Scientist: The target is a TonB C-terminal domain-containing protein, possibly just one domain of it, with this sequence: MTKVRFGSPFVMTACLLAACSTRTTLKPNPQPRTSYEMLVPKGTPSYVLTPGETAVKPEPDRQVAPIYPPSLVRPGAASVIVVARLVMDKGGRVTAVYPVSNTDKGPDHALFEAAVVQAAMQWAFTPLWMEKPESDGTYELTSKPFSLWYAFHFKVVDGKPIVETIKR

The binder is an antibody Fv, whose heavy and light chains start as: VH: EVQLVESGAEVKKPGSSVKVSCKASGGTFSFQAFSWVRQAPGQGLEWMGRILPISGGTRYAQKFQGRVTITADESTSTAYMELSSLRSEDTAVYYCARRLPTRSSGILIYWGQGTTVTVSS VL: QSALTQPASVSGSLGQSVTISCTGTSSDIGGGYGVSWYQQHPGKAPNLMIYDTTRPSGVSNRFSGSKSGNTASLTISGLQAEDEADYYCSSTVEGYTYVFGGGTKLTVL

Predicted structure:
Amino acid sequence: MTKVRFGSPFVMTACLLAACSTRTTLKPNPQPRTSYEMLVPKGTPSYVLTPGETAVKPEPDRQVAPIYPPSLVRPGAASVIVVARLVMDKGGRVTAVYPVSNTDKGPDHALFEAAVVQAAMQWAFTPLWMEKPESDGTYELTSKPFSLWYAFHFKVVDGKPIVETIKR
Amino acid sequence: EVQLVESGAEVKKPGSSVKVSCKASGGTFSFQAFSWVRQAPGQGLEWMGRILPISGGTRYAQKFQGRVTITADESTSTAYMELSSLRSEDTAVYYCARRLPTRSSGILIYWGQGTTVTVSS
Amino acid sequence: QSALTQPASVSGSLGQSVTISCTGTSSDIGGGYGVSWYQQHPGKAPNLMIYDTTRPSGVSNRFSGSKSGNTASLTISGLQAEDEADYYCSSTVEGYTYVFGGGTKLTVL
């Protein structure tokens, strides 16, 4: 870009004479990762089955991984685990997500909790079916709402350093 | 008694869409799982996808992802499969099939009579 | 997506026994909930013959299913003319999804 001044036909701007130089530097490349797993806590309440009744286990139908909060991505960031209870309706759709409260972890933990809620509210499971055989060889079938516990893991791994070329 | 009755045969041009219906009777519609399976002439069975009407949850085979839409209407006890961007290779008999819930797996016990879709210019 | 491998054709004489194989992986057959078998006559919808190793009520006891490792087998004893059909194996995978074998044409001689 050339700077022009009135009344001077021979004025050259510094932009026309600017020397370009380059420098190569190595830049850290932290790579955020998220994962999750179902938990089965001891003493978890379960539905009482009547004689002949069986339950068909729900399975994940749609799962979206939480997005690592971009503002917290840095080299050497400590791993974070958020435990949450997912509440499903009788169709297996997630209707509520309750992260375990942990006020000891400070405001950054709230960002991880929010990421979990945003992702897990998009989840769905196959229904919790209750099957009871009938005398005619068919099955009486109902579904029940249910809850499941999940642990969500957030970590940062080091990627290959980025080569950056800067023009002076 | 469980019955699945599919809509009639269709002749379609390449690039168009087809929507096949499957009317279910017997049992509670929303507690079922409905799959669509197709069979090209002289070829084998190919699973396309399924719906769980109680939640509206769908899964599609990767080959059909983006071209197939499976829906259900509980008020009419009818499942639908729509296949878009039709090609001559989509000429096939399209079956709806319904699972019974079981302790260990869902199996496709009840099948519709099949809907012939012919894609030609 | 996993494919189940079946022979393209098998044949047997009236009264003989035949076995149709279906080979997959540990996620399909070896570690899964088993394999279903369907019979299909020309122009007809498939009909369930075996799920896992169980025969549904109303299916002839001439049909039996077995599994060893990652291979499931359908055995038909006492072959009859009406057994001439196409046979498909199928595996149920998580989330109520399915995969089919390529099919086997049984010819009764």

Which part of the target are we looking at?

Colleague: A surface of strands and loops. The strands carry Trp129, Glu131, Tyr139, Leu141 and Ser143, while the loops supply Glu59, Asp61, Lys90, Arg93, Thr126 and Pro127. Numbering is sequential along each chain, including the antibody's. Every gain, loss or lack of change we discuss is a computational estimate, and the structures too are computed rather than measured.

Scientist: What happens with heavy R50Y and I54W together, both in CDR-H2?

Colleague: That variant is expected to be a weaker binder than the start. It trades a positive charge for an aromatic ring at heavy position 50 and adds considerable bulk at 54. Neither design can be placed reliably on the target, so contacts cannot explain the loss.

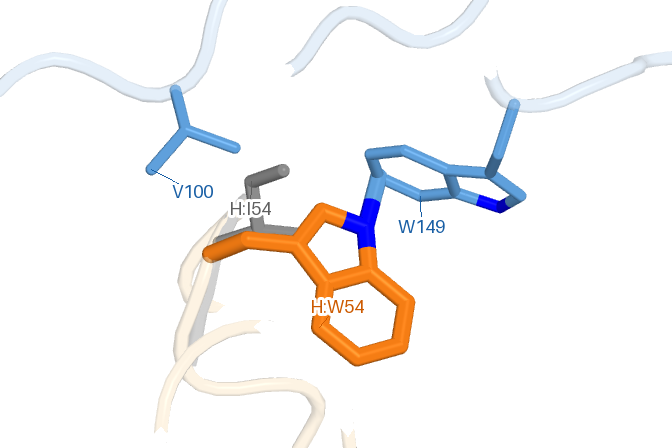
Heavy I54W near target Val100 and Trp149, with the old binder laid onto the new pose, the old side chain gray, the new one orange and target residues blue. Throughout, dashed lines are the polar contacts of just the one model drawn; the description keeps to bonds found in a majority of the models.

Scientist: And heavy I54F on its own?

Colleague: A predicted loss against the start, again without a trustworthy pose. An aromatic ring may suit this position less well than an aliphatic side chain, but that is only an inference.

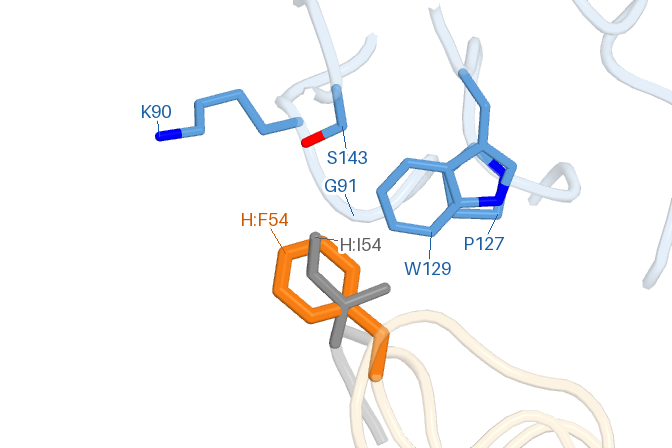
Heavy I54F with target Lys90, Gly91, Pro127, Trp129 and Ser143.

Scientist: How about heavy R50S with heavy P101L, in CDR-H3?

Colleague: This is also expected to bind more weakly, so the start remains the best design so far. Serine removes a charge, and leucine frees a backbone that proline constrains. With the binding geometry still uncertain, I can't say which matters.

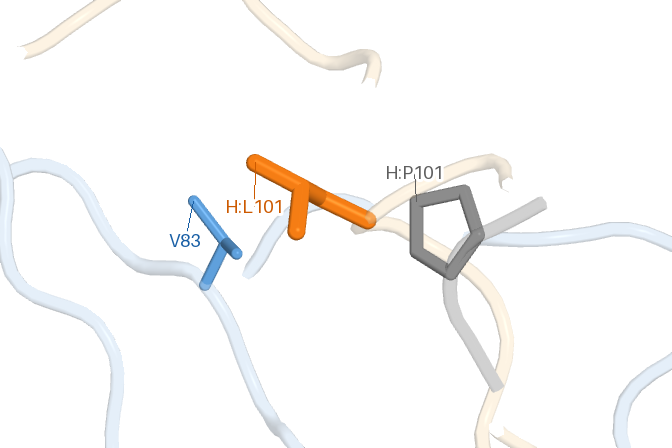
Heavy P101L near target Val83, with the old binder superimposed on the new pose.

Scientist: What does heavy F31E do in CDR-H1?

Colleague: It gives a predicted gain and is carried forward. The antibody now takes a credible pose, in which heavy Glu31 hydrogen-bonds to target Trp129 and Ser143. The old phenylalanine's contacts are unknown, but its ring cannot accept hydrogen bonds from an indole NH or a hydroxyl as a carboxylate can. These directional bonds plausibly help settle the antibody in one orientation.

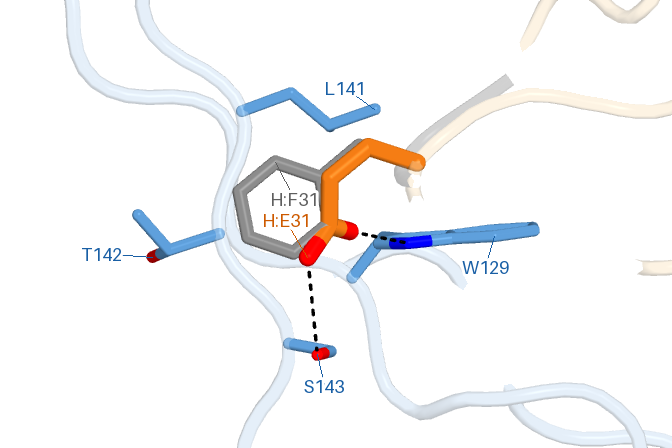
Heavy F31E with target Trp129, Leu141, Thr142 and Ser143.

Scientist: Building on that, what about heavy S55D with heavy P101M?

Colleague: A large predicted loss. Beforehand, heavy Ser55 in CDR-H2 grazes target Gly91 and Arg93, and heavy Pro101 rests against target Leu141. Afterwards there is no dependable pose. An aspartate near an arginine looks attractive, but proximity doesn't guarantee a salt bridge, and losing proline could loosen CDR-H3. Either change might be responsible.

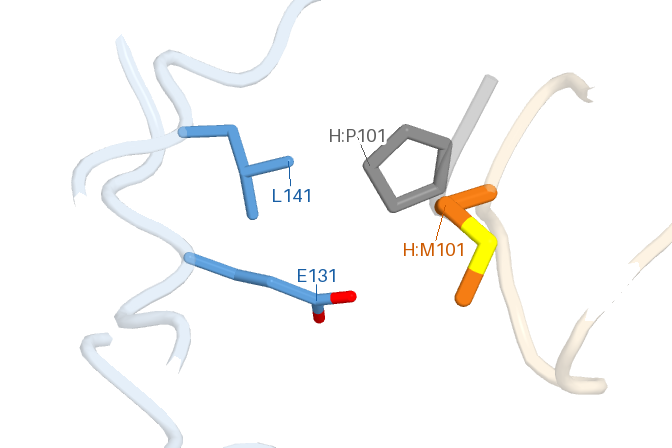
Heavy P101M with target Glu131 and Leu141, the variant overlaid on the earlier design's pose.

Scientist: What comes of heavy A33Y, in CDR-H1?

Colleague: It is expected to be a weaker binder than the best design so far. Heavy Ala33 has no consistent contact with the target, and with tyrosine the pose becomes uncertain. There may be too little room for a large ring.

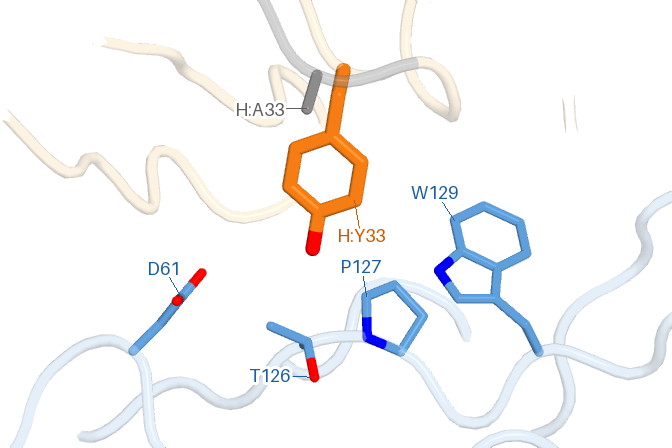
Heavy A33Y with target Asp61, Thr126, Pro127 and Trp129.

Scientist: And light Y96N, in CDR-L3?

Colleague: The predicted loss is large. Light Tyr96 lies against target Thr126 and Trp129, whereas the asparagine variant has no reliable placement. Asparagine can still form hydrogen bonds, but it lacks the reach and broad aromatic face that this patch seems to need.

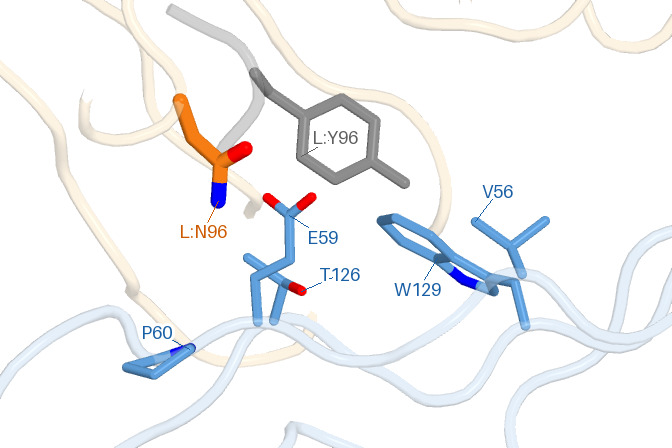
Light Y96N with target Val56, Glu59, Pro60, Thr126 and Trp129, the variant overlaid on the earlier design's pose.

Scientist: Suppose we combine heavy L52V in CDR-H2 with heavy R103P in CDR-H3.

Colleague: That is a predicted loss. Heavy Leu52 sits against target Thr126, while heavy Arg103 hydrogen-bonds to target Tyr139 and, through its backbone, to Glu131. The variant's pose is too uncertain to read. Valine has a shorter reach, and proline has neither arginine's polar end nor a backbone NH, so both could contribute.

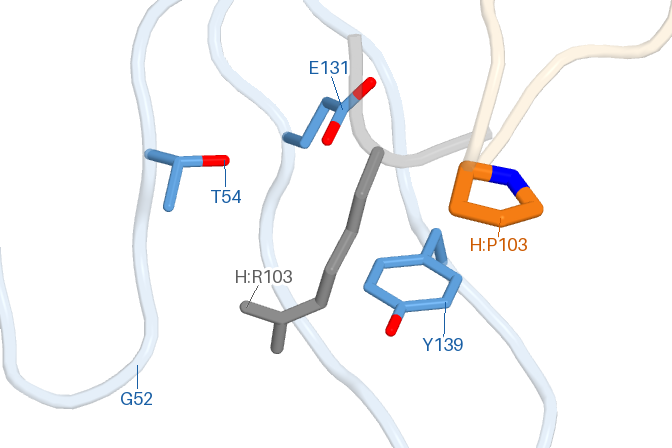
Heavy R103P with target Gly52, Thr54, Glu131 and Tyr139, the variant overlaid on the earlier design's pose.

Scientist: What about heavy G106R, also in CDR-H3?

Colleague: The modelled interface improves. Heavy Gly106 makes no lasting contact, but arginine reaches target Glu59 and forms a salt bridge. Next door, heavy Ser105 gains a hydrogen bond to target Glu131. A long, positive side chain suits the acidic loop residue and may also help position CDR-H3. The best design so far now carries heavy F31E and G106R.

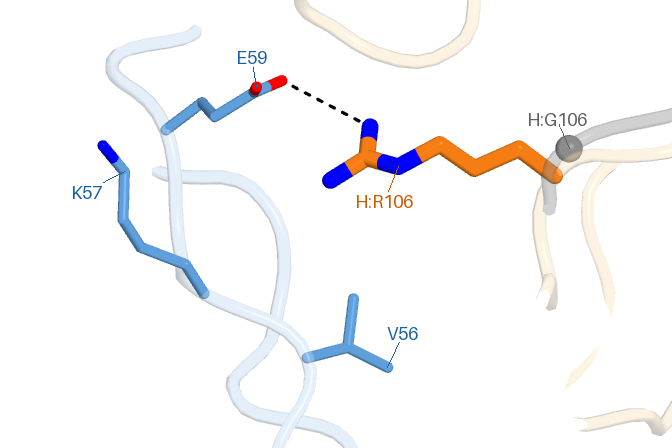
Heavy G106R with target Val56, Lys57 and Glu59.

Scientist: How do heavy R99G and P101L, in that same loop, fare together?

Colleague: Predicted binding is essentially unchanged, and the pair isn't kept. Glycine gives up heavy Arg99's packing against target Trp129, while heavy Leu101 meets Trp129 where the proline meets Leu141. Heavy Arg103 picks up contact with target Thr54, and heavy Ser105 loses its bond to Glu131. The new packing may offset what is lost, though neither change is isolated.

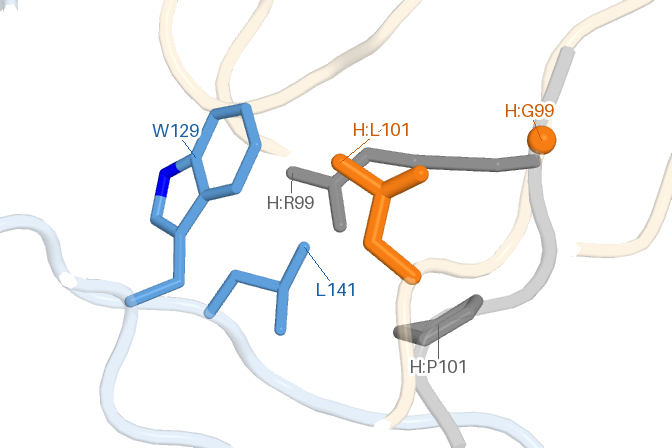
Heavy P101L and R99G with target Trp129 and Leu141, the old binder superimposed on the new pose.

Scientist: What does heavy A33Y do with heavy Arg106 present?

Colleague: The modelled interface deteriorates sharply. Unlike alanine, the tyrosine presses against target Trp129, but heavy Glu31 loses its hydrogen bond to that residue, and heavy Leu52 shifts from target Thr126 to Pro127. The ring appears to win its own contact by disturbing those of its neighbours.

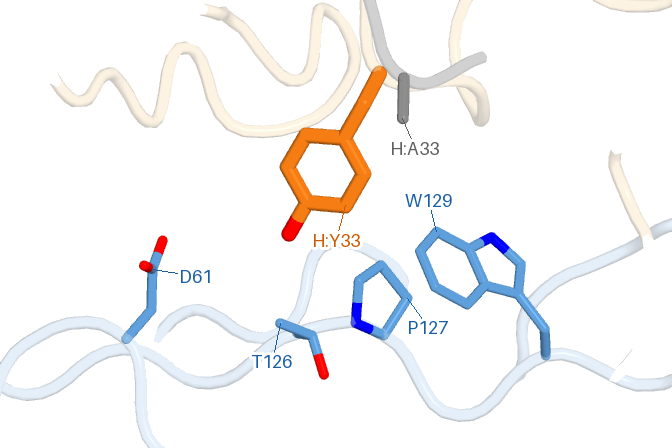
Heavy A33Y beside target Asp61, Thr126, Pro127 and Trp129.

Scientist: And light Y96N on this background?

Colleague: It is expected to be a much weaker binder. The tyrosine's packing against target Thr126 and Trp129 gives way to glancing contact with Glu59, Pro60 and Thr126. The heavy chain suffers too: Glu31 loses its hydrogen bond to target Trp129, Arg99 its packing there, and Ser105 its bond to target Glu131. This suggests that light Tyr96 helps seat both chains.

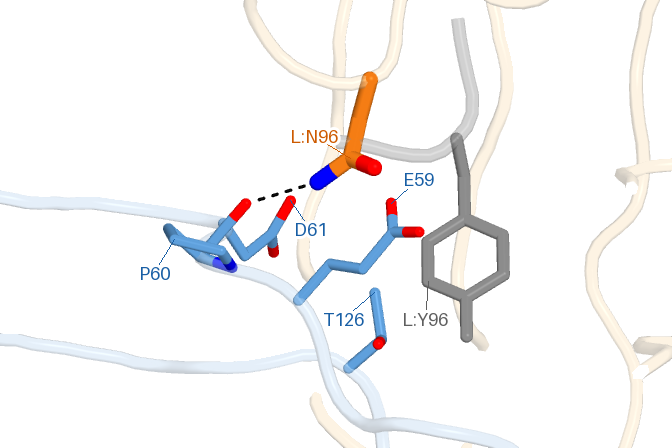
Light Y96N with target Glu59, Pro60, Asp61 and Thr126, the old binder superimposed on the new pose.

Scientist: What happens with heavy I54L and R103H?

Colleague: A predicted gain, and both are carried forward. Heavy Leu54 keeps isoleucine's packing against target Lys90 and Gly91 and adds Pro127, although the backbone hydrogen bond from this position to Arg93 goes. Heavy Arg103, which in the preceding design lies against target Tyr139, becomes a histidine that only brushes Glu131. Heavy Ser55 also loses its packing against target Gly91. Leucine's different branching may fit these loops better, but the contacts don't fully explain the gain, and neither change can take the credit alone.

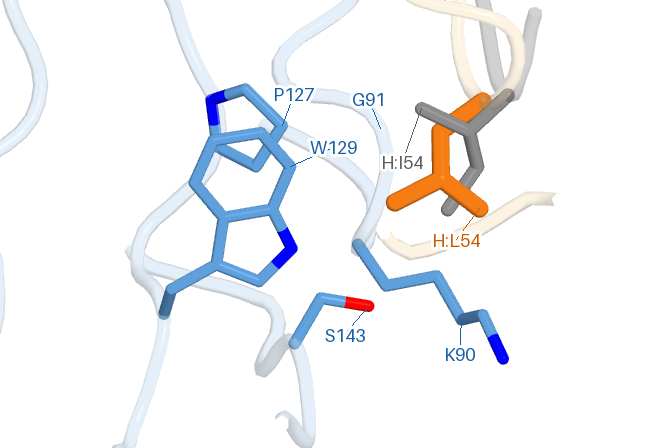
Heavy I54L with target Lys90, Gly91, Pro127, Trp129 and Ser143.

Scientist: With those in place, how does heavy A33Y fare?

Colleague: The modelled interface deteriorates. Where alanine has no persistent contact, tyrosine just skims target Thr126, Pro127 and Trp129. Heavy Glu31 and Leu52 gain packing against Trp129, and Leu52 against Pro127 too. However, heavy Glu31 loses its hydrogen bonds to target Trp129 and to Ser143's side chain and backbone. The extra packing apparently cannot replace them.

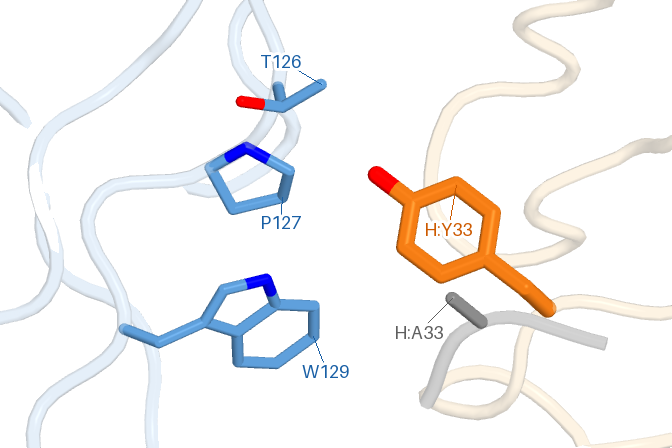
Heavy A33Y with target Thr126, Pro127 and Trp129.

Scientist: Which design is best overall?

Colleague: The one with heavy F31E, I54L, R103H and G106R and an unchanged light chain. It is expected to be a much stronger binder than the start, with moderate confidence in its modelled interface. Its sequence is: VH: EVQLVESGAEVKKPGSSVKVSCKASGGTFSEQAFSWVRQAPGQGLEWMGRILPLSGGTRYAQKFQGRVTITADESTSTAYMELSSLRSEDTAVYYCARRLPTHSSRILIYWGQGTTVTVSS VL: QSALTQPASVSGSLGQSVTISCTGTSSDIGGGYGVSWYQQHPGKAPNLMIYDTTRPSGVSNRFSGSKSGNTASLTISGLQAEDEADYYCSSTVEGYTYVFGGGTKLTVL

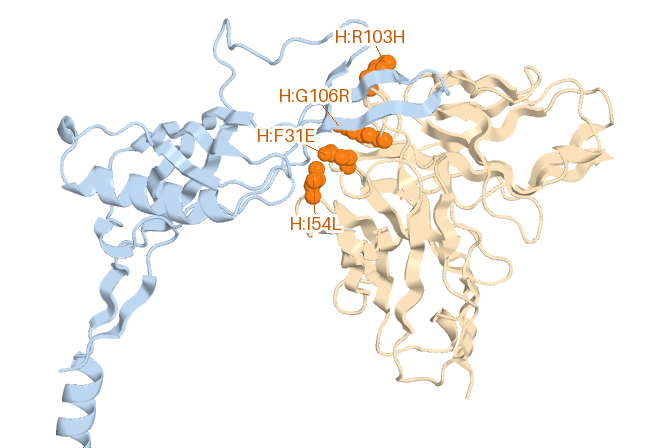
The whole final complex, with the target pale blue, the binder pale orange and side chains that differ from the start as orange spheres.

Scientist: So what does this target want from a binder?

Colleague: The predictions favor packing around target Trp129, flanked by matched charges and hydrogen bonds. The clearest evidence supports an acidic side chain at heavy 31, a long basic one at heavy 106 and an aromatic one at light 96. In the final model, heavy Glu31 bonds to target Trp129 and Ser143 and forms a salt bridge with Lys90, heavy Arg106 pairs with target Glu59, and light Tyr96 covers target Thr126 and Trp129.

Other contacts are less directly tested. Heavy Arg50 and Arg59 pair with target Asp61, and light Tyr33 and the backbone of light Gly95 hydrogen-bond to target Glu59. Aliphatic heavy Leu52 meets target Thr126, and heavy Leu54 meets target Lys90, Gly91 and Pro127. Heavy Arg99, Pro101 and Thr102 together cover target Trp129, Tyr139 and Leu141, with some apparent room for rearrangement.

The predictions argue for keeping heavy 54 aliphatic rather than aromatic, and against trading the ring of light Tyr96 for a small polar group. They also favor leaving heavy 33 small, since a bulky ring there seems to cost heavy Glu31 hydrogen bonding worth more than any contact it adds.